The target is a phage-associated protein of the BcepMu gp16 family, or possibly one domain of it.

Target sequence: MKIDNANHIHAALRAQGMSCRAWGIEHGYHPRTVLDCIKAFAPNMKRKPKRPLSRQIVADLSKTIGVDLLGEENE

The starting design is an 83-residue minibinder: SFLRDLKAEQQAEMAKLLAKNPNATDAKAKFDALMDEMDADIDAVEKYESSGKGPLSANEHGGLLYKYEMKYTAIADEVEASQ

Predicted structure:
Amino acid sequence: MKIDNANHIHAALRAQGMSCRAWGIEHGYHPRTVLDCIKAFAPNMKRKPKRPLSRQIVADLSKTIGVDLLGEENE
Amino acid sequence: SFLRDLKAEQQAEMAKLLAKNPNATDAKAKFDALMDEMDADIDAVEKYESSGKGPLSANEHGGLLYKYEMKYTAIADEVEASQ
């Protein structure tokens, strides 16, 4: 499955058996922060996180779903 | 369906949150309304899939997940803030 927008990221998390909220809690992140990161940094938004917490969240999401969301194809 | 699983997860957590915050009556009302809305979407998805049109696309699937994750998180935050 191609991961392009925030909806695709949510679907990929569910395919791993997790809600976004449960994933965030398991990794020590506030669920609202995770939701904001998914919305802001999905590939179609053409933005990458600059702040350490946001970068950490997106890196962990990438590991979970098996797609490099921190790739160089943006900005 | 994936929405039935999500509903069960949100109901189980909300029961725990409300047990710790019995005064969060407005948030509880919002949660009950959200579950009614989810029941309508569950019925619609099951009818769609049983008609031979399914499965939902990744975008449709993720859109429903996003909808209920956002709405539930706002309600859960409201319950926790009432502590």
């Amino acid at each position: 499955m191609k991961i392009d927008n925030a909806n695709h990221i949510h679907a990929a998390l569910r395919a791993q058996g997790m809600s976004c909220r449960a994933w965030g809690i398991e990794h020590g992140y506030h669920p609202r922060t995770v939701l904001d990161c998914i919305k802001a940094f999905a590939p179609n938004m053409k933005r990458k996180p600059k702040r350490p917490l946001s970068r950490q969240i997106v890196a962990d999401l990438s590991k979970t779903i098996g797609v490099d969301l921190l790739g160089e194809e943006n900005e | 369906s994936f929405l039935r699983d999500l509903k069960a997860e949100q109901q189980a957590e909300m029961a725990k949150l409300l047990a710790k915050n019995p005064n969060a009556t407005d948030a509880k009302a919002k949660f009950d309304a959200l579950m009614d809305e989810m029941d309508a979407d569950i019925d619609a998805v099951e009818k769609y899939e049983s008609s031979g049109k399914g499965p939902l696309s990744a975008n449709e699937h993720g859109g429903l997940l996003y909808k209920y994750e956002m709405k539930y998180t706002a309600i859960a935050d409201e319950v926790e803030a009432s502590q």

The site on the target is largely helical and rich in basic residues, including R14, R21, R32 and K39. From the binder's first helix, E9 and E13 form salt bridges with target R14 and R21. Its third helix supplies the other main contacts, through N59, L65, Y66, E69, Y72 and T73.

Every structure and outcome here comes from computation, and none from measurement. Each variant is built from the best design so far, called the reference, and compared with it.

## Position 66

Is binding lost with Y to W at position 66? No, it is predicted to improve. The tyrosine rests against target H10, while tryptophan also reaches target A6 and K39, and binder N59 now packs against target N7. The larger ring probably covers this patch more fully. This variant becomes the reference.

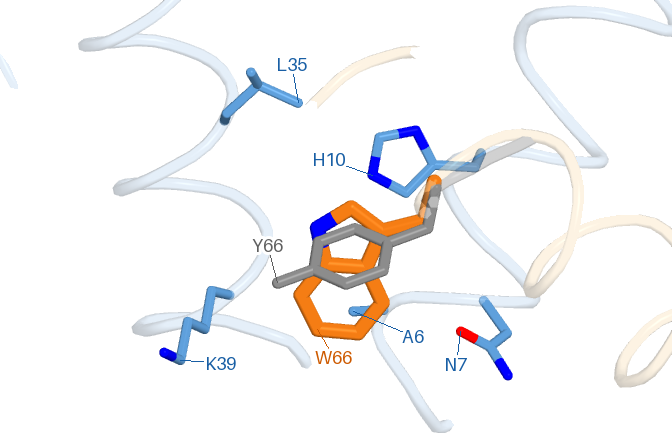
Y to W at position 66, with the old side chain gray, the new one orange, and target residues including A6, H10 and K39 blue. Here and below, any dashes link polar atoms that lie close in one sampled model; a bond that most other predictions lack is treated as absent in the text.

## Position 9

Is the variant with E to K at position 9 likely to gain or lose affinity? It is predicted to lose a great deal. The salt bridge to target R14 gives way to two positive charges side by side, which presumably repel. Binder D5 picks up a salt bridge to that arginine, but this does not make up the loss.

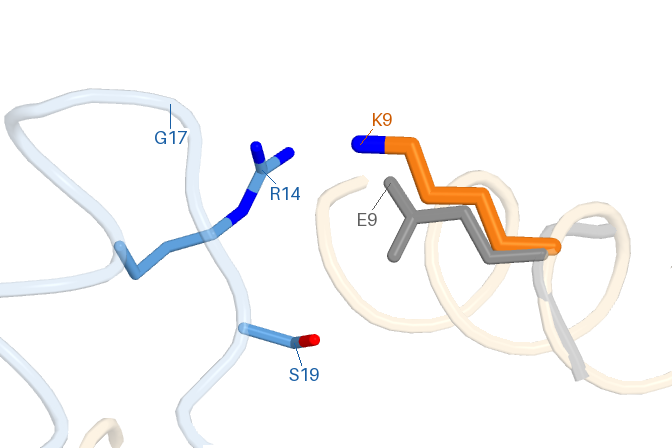
E to K at position 9, beside target R14, G17 and S19.

## Position 69

Is binding preserved, improved, or reduced following E to A at position 69? Sharply reduced, in the prediction. Glutamate lies against target S19 and C20 and hydrogen bonds to the backbone of C20 and R21. Alanine only grazes target H10 and L35. A carboxylate is a good partner for backbone NH groups, and losing that pairing is the likely cost.

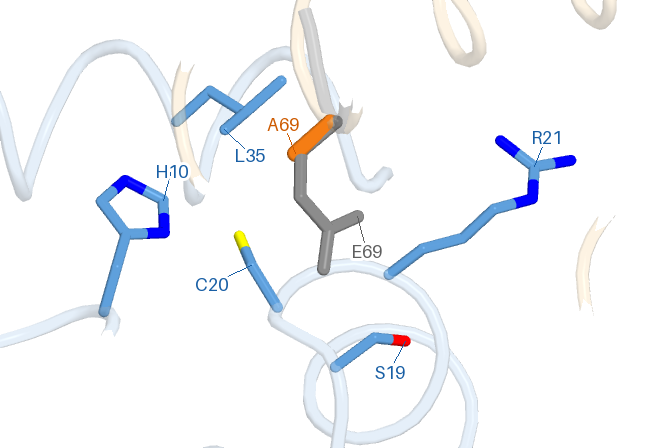
E to A at position 69, with target S19, C20 and R21.

## Position 73

Consider T to Y at position 73. Does it raise, lower, or preserve binding? It lowers predicted binding greatly. In the reference, threonine hydrogen bonds to target R21 and nestles against target R32 and L35. The variant has no reliably modelled placement, so its contacts are unknown, but the ring may be too big for this space.

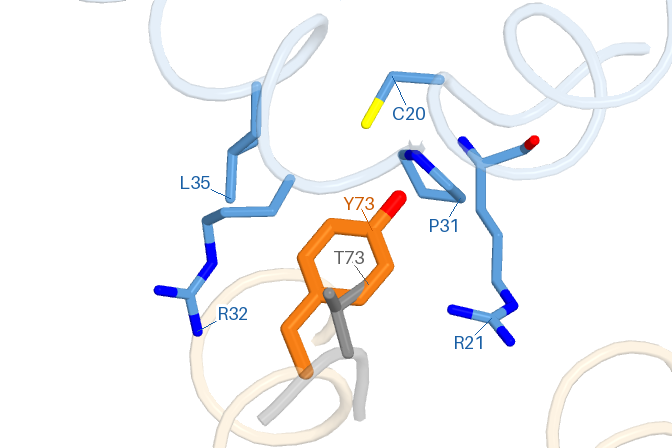
T to Y at position 73, near target R21, R32 and L35.

## Positions 65 and 73

Is binding lost with L to Q at position 65 plus T to Y at position 73? Yes, predicted binding declines steeply. Leucine lies against target H10 and R14, and threonine against target R32 and L35, but with both replaced the complex cannot be modelled with confidence. Tyrosine does that alone, so we learn little about the glutamine.

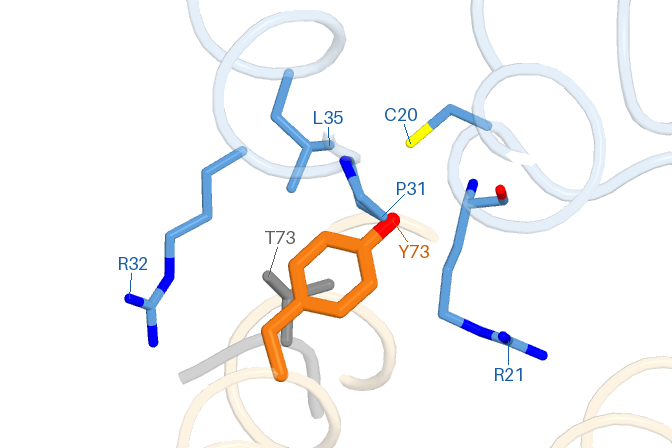
T to Y at position 73, one of this variant's replacements, with target R21, R32 and L35.

## Position 9 again

Is affinity likely to rise or fall with E to D at position 9? It is expected to fall. Aspartate keeps the salt bridge to target R14, while elsewhere binder M70 loses its packing against target L35. Being one carbon shorter, aspartate may reach the arginine only by shifting the binder, though the contacts do not establish that.

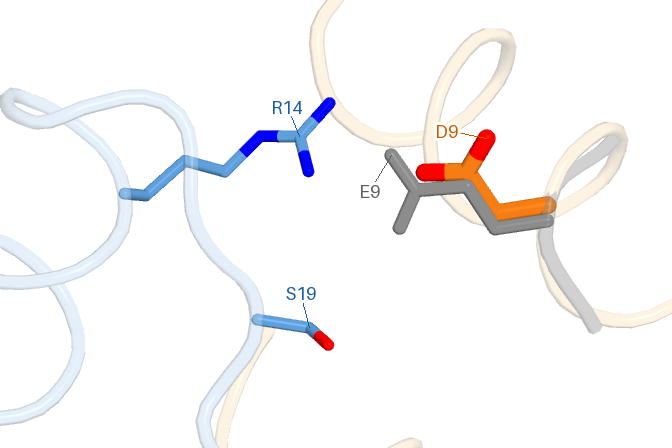
E to D at position 9, beside target R14 and S19.

## Position 66 again

Is binding preserved, improved, or reduced following W to M at position 66? Predicted binding is reduced. Methionine keeps the contact with target H10 but gives up A6 and K39, and binder N59 stops packing against target N7. This resembles the original tyrosine, suggesting that the patch rewards tryptophan's breadth more than hydrophobicity alone.

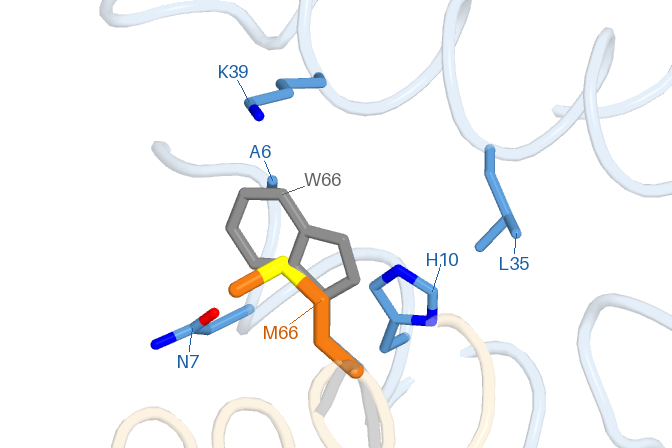
W to M at position 66, with target A6, H10 and K39.

## Positions 65 and 66

Consider L to I at position 65 with W to Q at position 66. Does the pair raise, lower, or preserve binding? It lowers computed binding by a wide margin. Isoleucine keeps leucine's contacts with target H10 and R14, but of tryptophan's partners glutamine retains only H10. Binder N59 also loses its packing against target N7, and binder E69 its hydrogen bond to the backbone of target R21. The missing ring probably matters, although isoleucine's different branching could contribute.

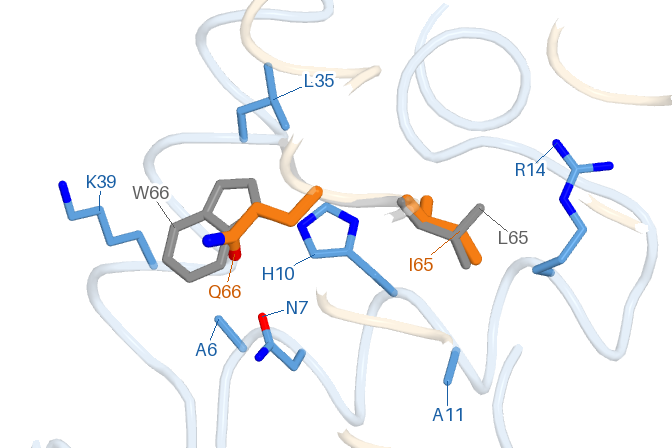
L to I at position 65 and W to Q at position 66, with target A6, H10, R14 and K39.

## Positions 6 and 77

Is binding lost with L to I at position 6 and D to N at position 77? Yes, the prediction drops heavily. In the reference, the leucine just brushes target R14 and S19, and the aspartate just brushes target H30 and R32. The variant yields no trustworthy bound structure. Removing a negative charge near an arginine could hurt, but such light contacts do not explain so large a loss, and neither replacement is tested alone.

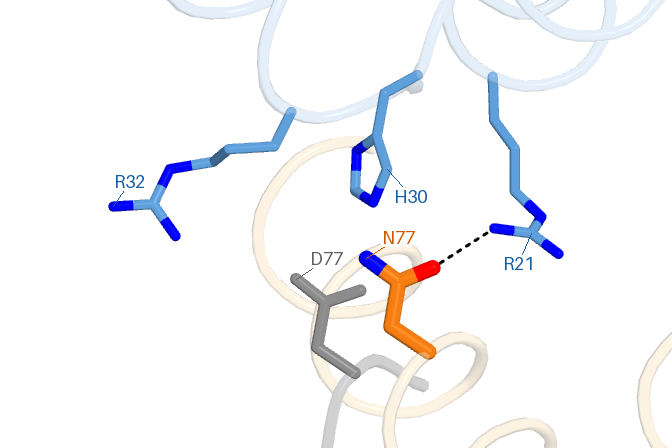
D to N at position 77, near target R21, H30 and R32.

## Position 62

Is the variant with G to A at position 62 likely to gain or lose affinity? A large loss is predicted. Glycine makes only glancing contact with target N7, H10 and A11, yet with alanine the binder's placement becomes uncertain. The helices may approach so closely here that even a methyl group does not fit.

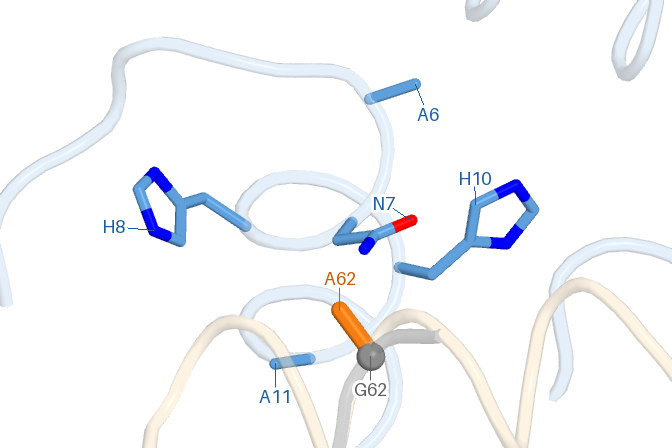
G to A at position 62, with the variant laid onto the reference's pose beside target N7, H10 and A11.

## Positions 63 and 66

Is binding preserved, improved, or reduced following G to A at position 63 and W to Q at position 66? Reduced, as modelled. Alanine skims target N7 just as glycine does, while glutamine keeps target H10 and loses A6 and K39. Binder N59 loses its packing and backbone hydrogen bond with target N7, though binder E69 gains contact with target H10. The result fits a preference for tryptophan, but the two replacements' effects cannot be separated.

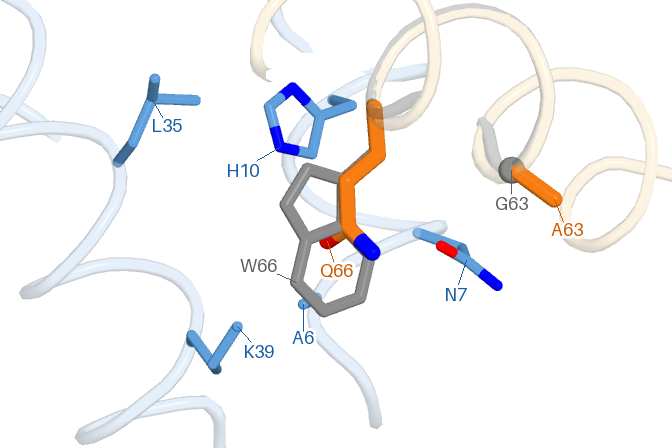
G to A at position 63 and W to Q at position 66, with target A6, N7, H10 and K39.

## Positions 62 and 69

Consider G to Y at position 62 with E to M at position 69. Do they raise, lower, or preserve binding? They lower predicted binding severely, leaving no dependable model of the complex. Tyrosine adds bulk where glycine sits by target N7, H10 and A11, and methionine lacks the carboxylate that bonds to the backbone of target C20 and R21. Either could be responsible.

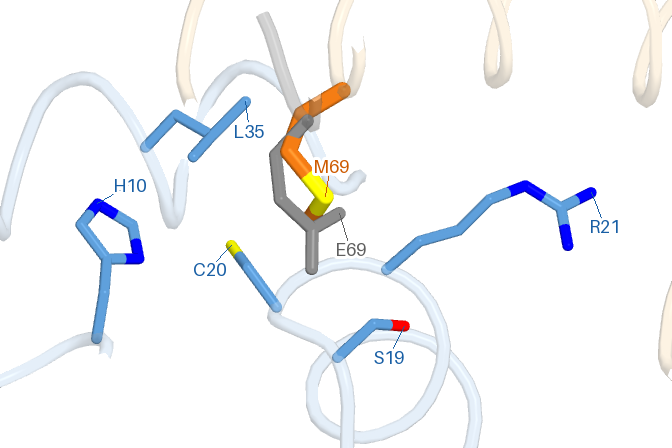
E to M at position 69, with target S19, C20 and R21.

## Position 73 again

Is binding lost with T to W at position 73? Yes, computed binding falls far below the reference. Threonine fits among target R21, R32 and L35, whereas the tryptophan variant finds no convincing way to sit on the target. Two large aromatics have now behaved alike here, which suggests limited room.

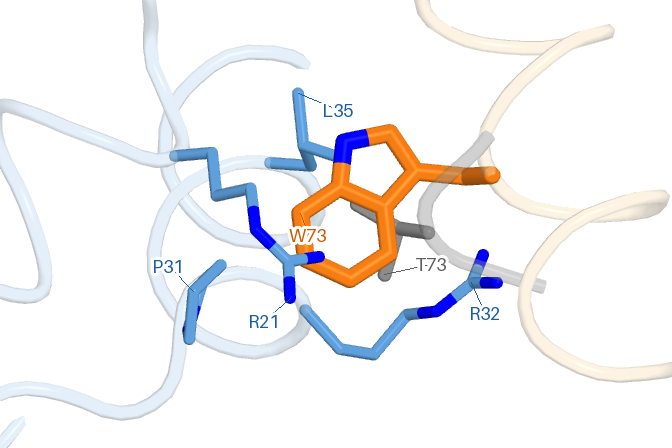
T to W at position 73, with target R21, P31, R32 and L35.

## Position 76

Is affinity likely to be gained or lost with A to P at position 76? Likely neither, as predicted affinity roughly holds. Proline turns alanine's faint contact with target R21 into packing. Binder F2 gains contact with target R14, and binder E9 a hydrogen bond to target S19. Meanwhile binder E13, N59 and W66 lose packing against target R21, N7 and A6, respectively. These shifts may cancel out, and the proline is not carried forward.

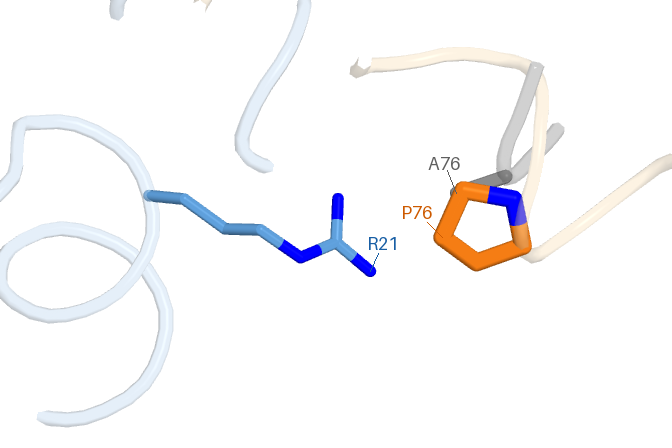
A to P at position 76, beside target R21.

## Positions 74 and 77

Is binding preserved, improved, or reduced following A to S at position 74 and D to E at position 77? Improved, according to the prediction. Alanine has no lasting target contact, and aspartate only grazes target H30 and R32. Now serine hydrogen bonds to R32 and the longer glutamate forms a salt bridge with it, although binder M70 loses its packing against target L35. Arginine can engage several oxygen atoms at once, so either replacement or both may help. This variant becomes the reference.

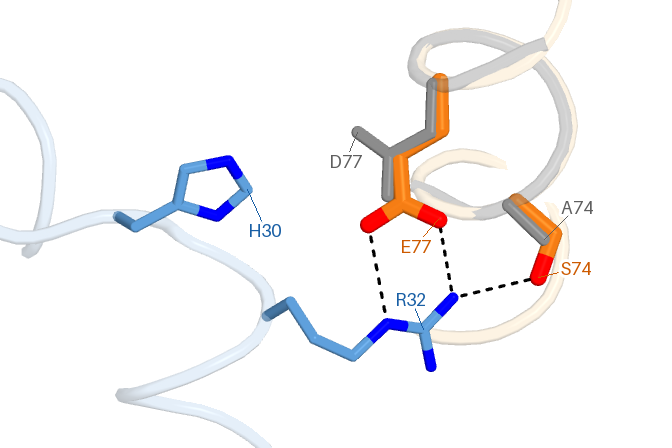
A to S at position 74 and D to E at position 77, with target H30 and R32.

## Positions 5 and 9

Consider D to W at position 5 with E to Y at position 9. Does this raise, lower, or preserve binding? It lowers predicted binding. Where aspartate hardly reaches target R14, tryptophan lies against R14, M18 and S19. Tyrosine meets target A22, but glutamate's salt bridge to R14 is gone. The added packing seems a poor trade for that charge pair, though neither replacement is isolated.

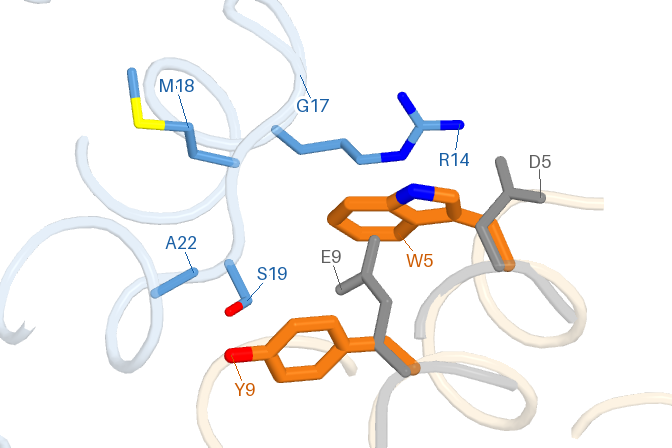
D to W at position 5 and E to Y at position 9, with target R14, M18, S19 and A22.

## What this target wants

The best design carries Y to W at position 66, A to S at position 74 and D to E at position 77. It is predicted to bind far better than the starting design, with a confidently modelled interface.

Final sequence: SFLRDLKAEQQAEMAKLLAKNPNATDAKAKFDALMDEMDADIDAVEKYESSGKGPLSANEHGGLLWKYEMKYTSIAEEVEASQ

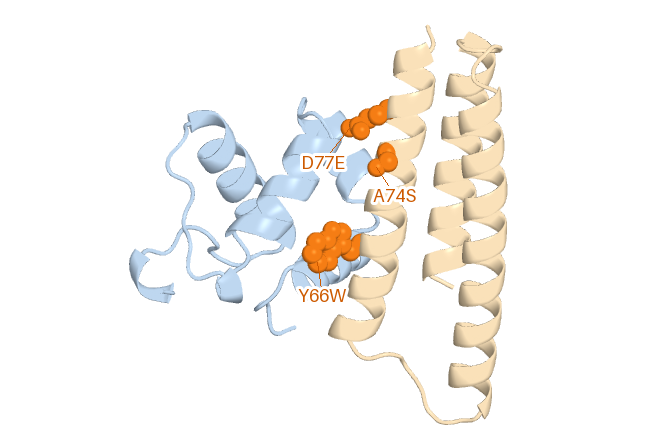
The final complex, with the target pale blue, the binder pale orange, and side chains that differ from the start as orange spheres.

The predictions favor glutamates facing the target's arginines: binder E9 with R14, E13 with R21, and E77, alongside S74, with R32. Reach appears to matter as well as charge, since aspartate fares worse at position 9. Binder E69 supplies another favored carboxylate, which bonds to the target backbone at C20.

For packing, they favor a broad tryptophan at binder position 66, across target A6, H10 and K39. Binder N59, L65 and Y72 also line the interface, though none is varied alone. Small residues are preferred where space seems tight, namely glycine at binder position 62 and threonine at 73. The predictions argue against adding bulk at those two positions, shrinking W66, removing the carboxylate of E69, or placing a positive charge opposite target R14.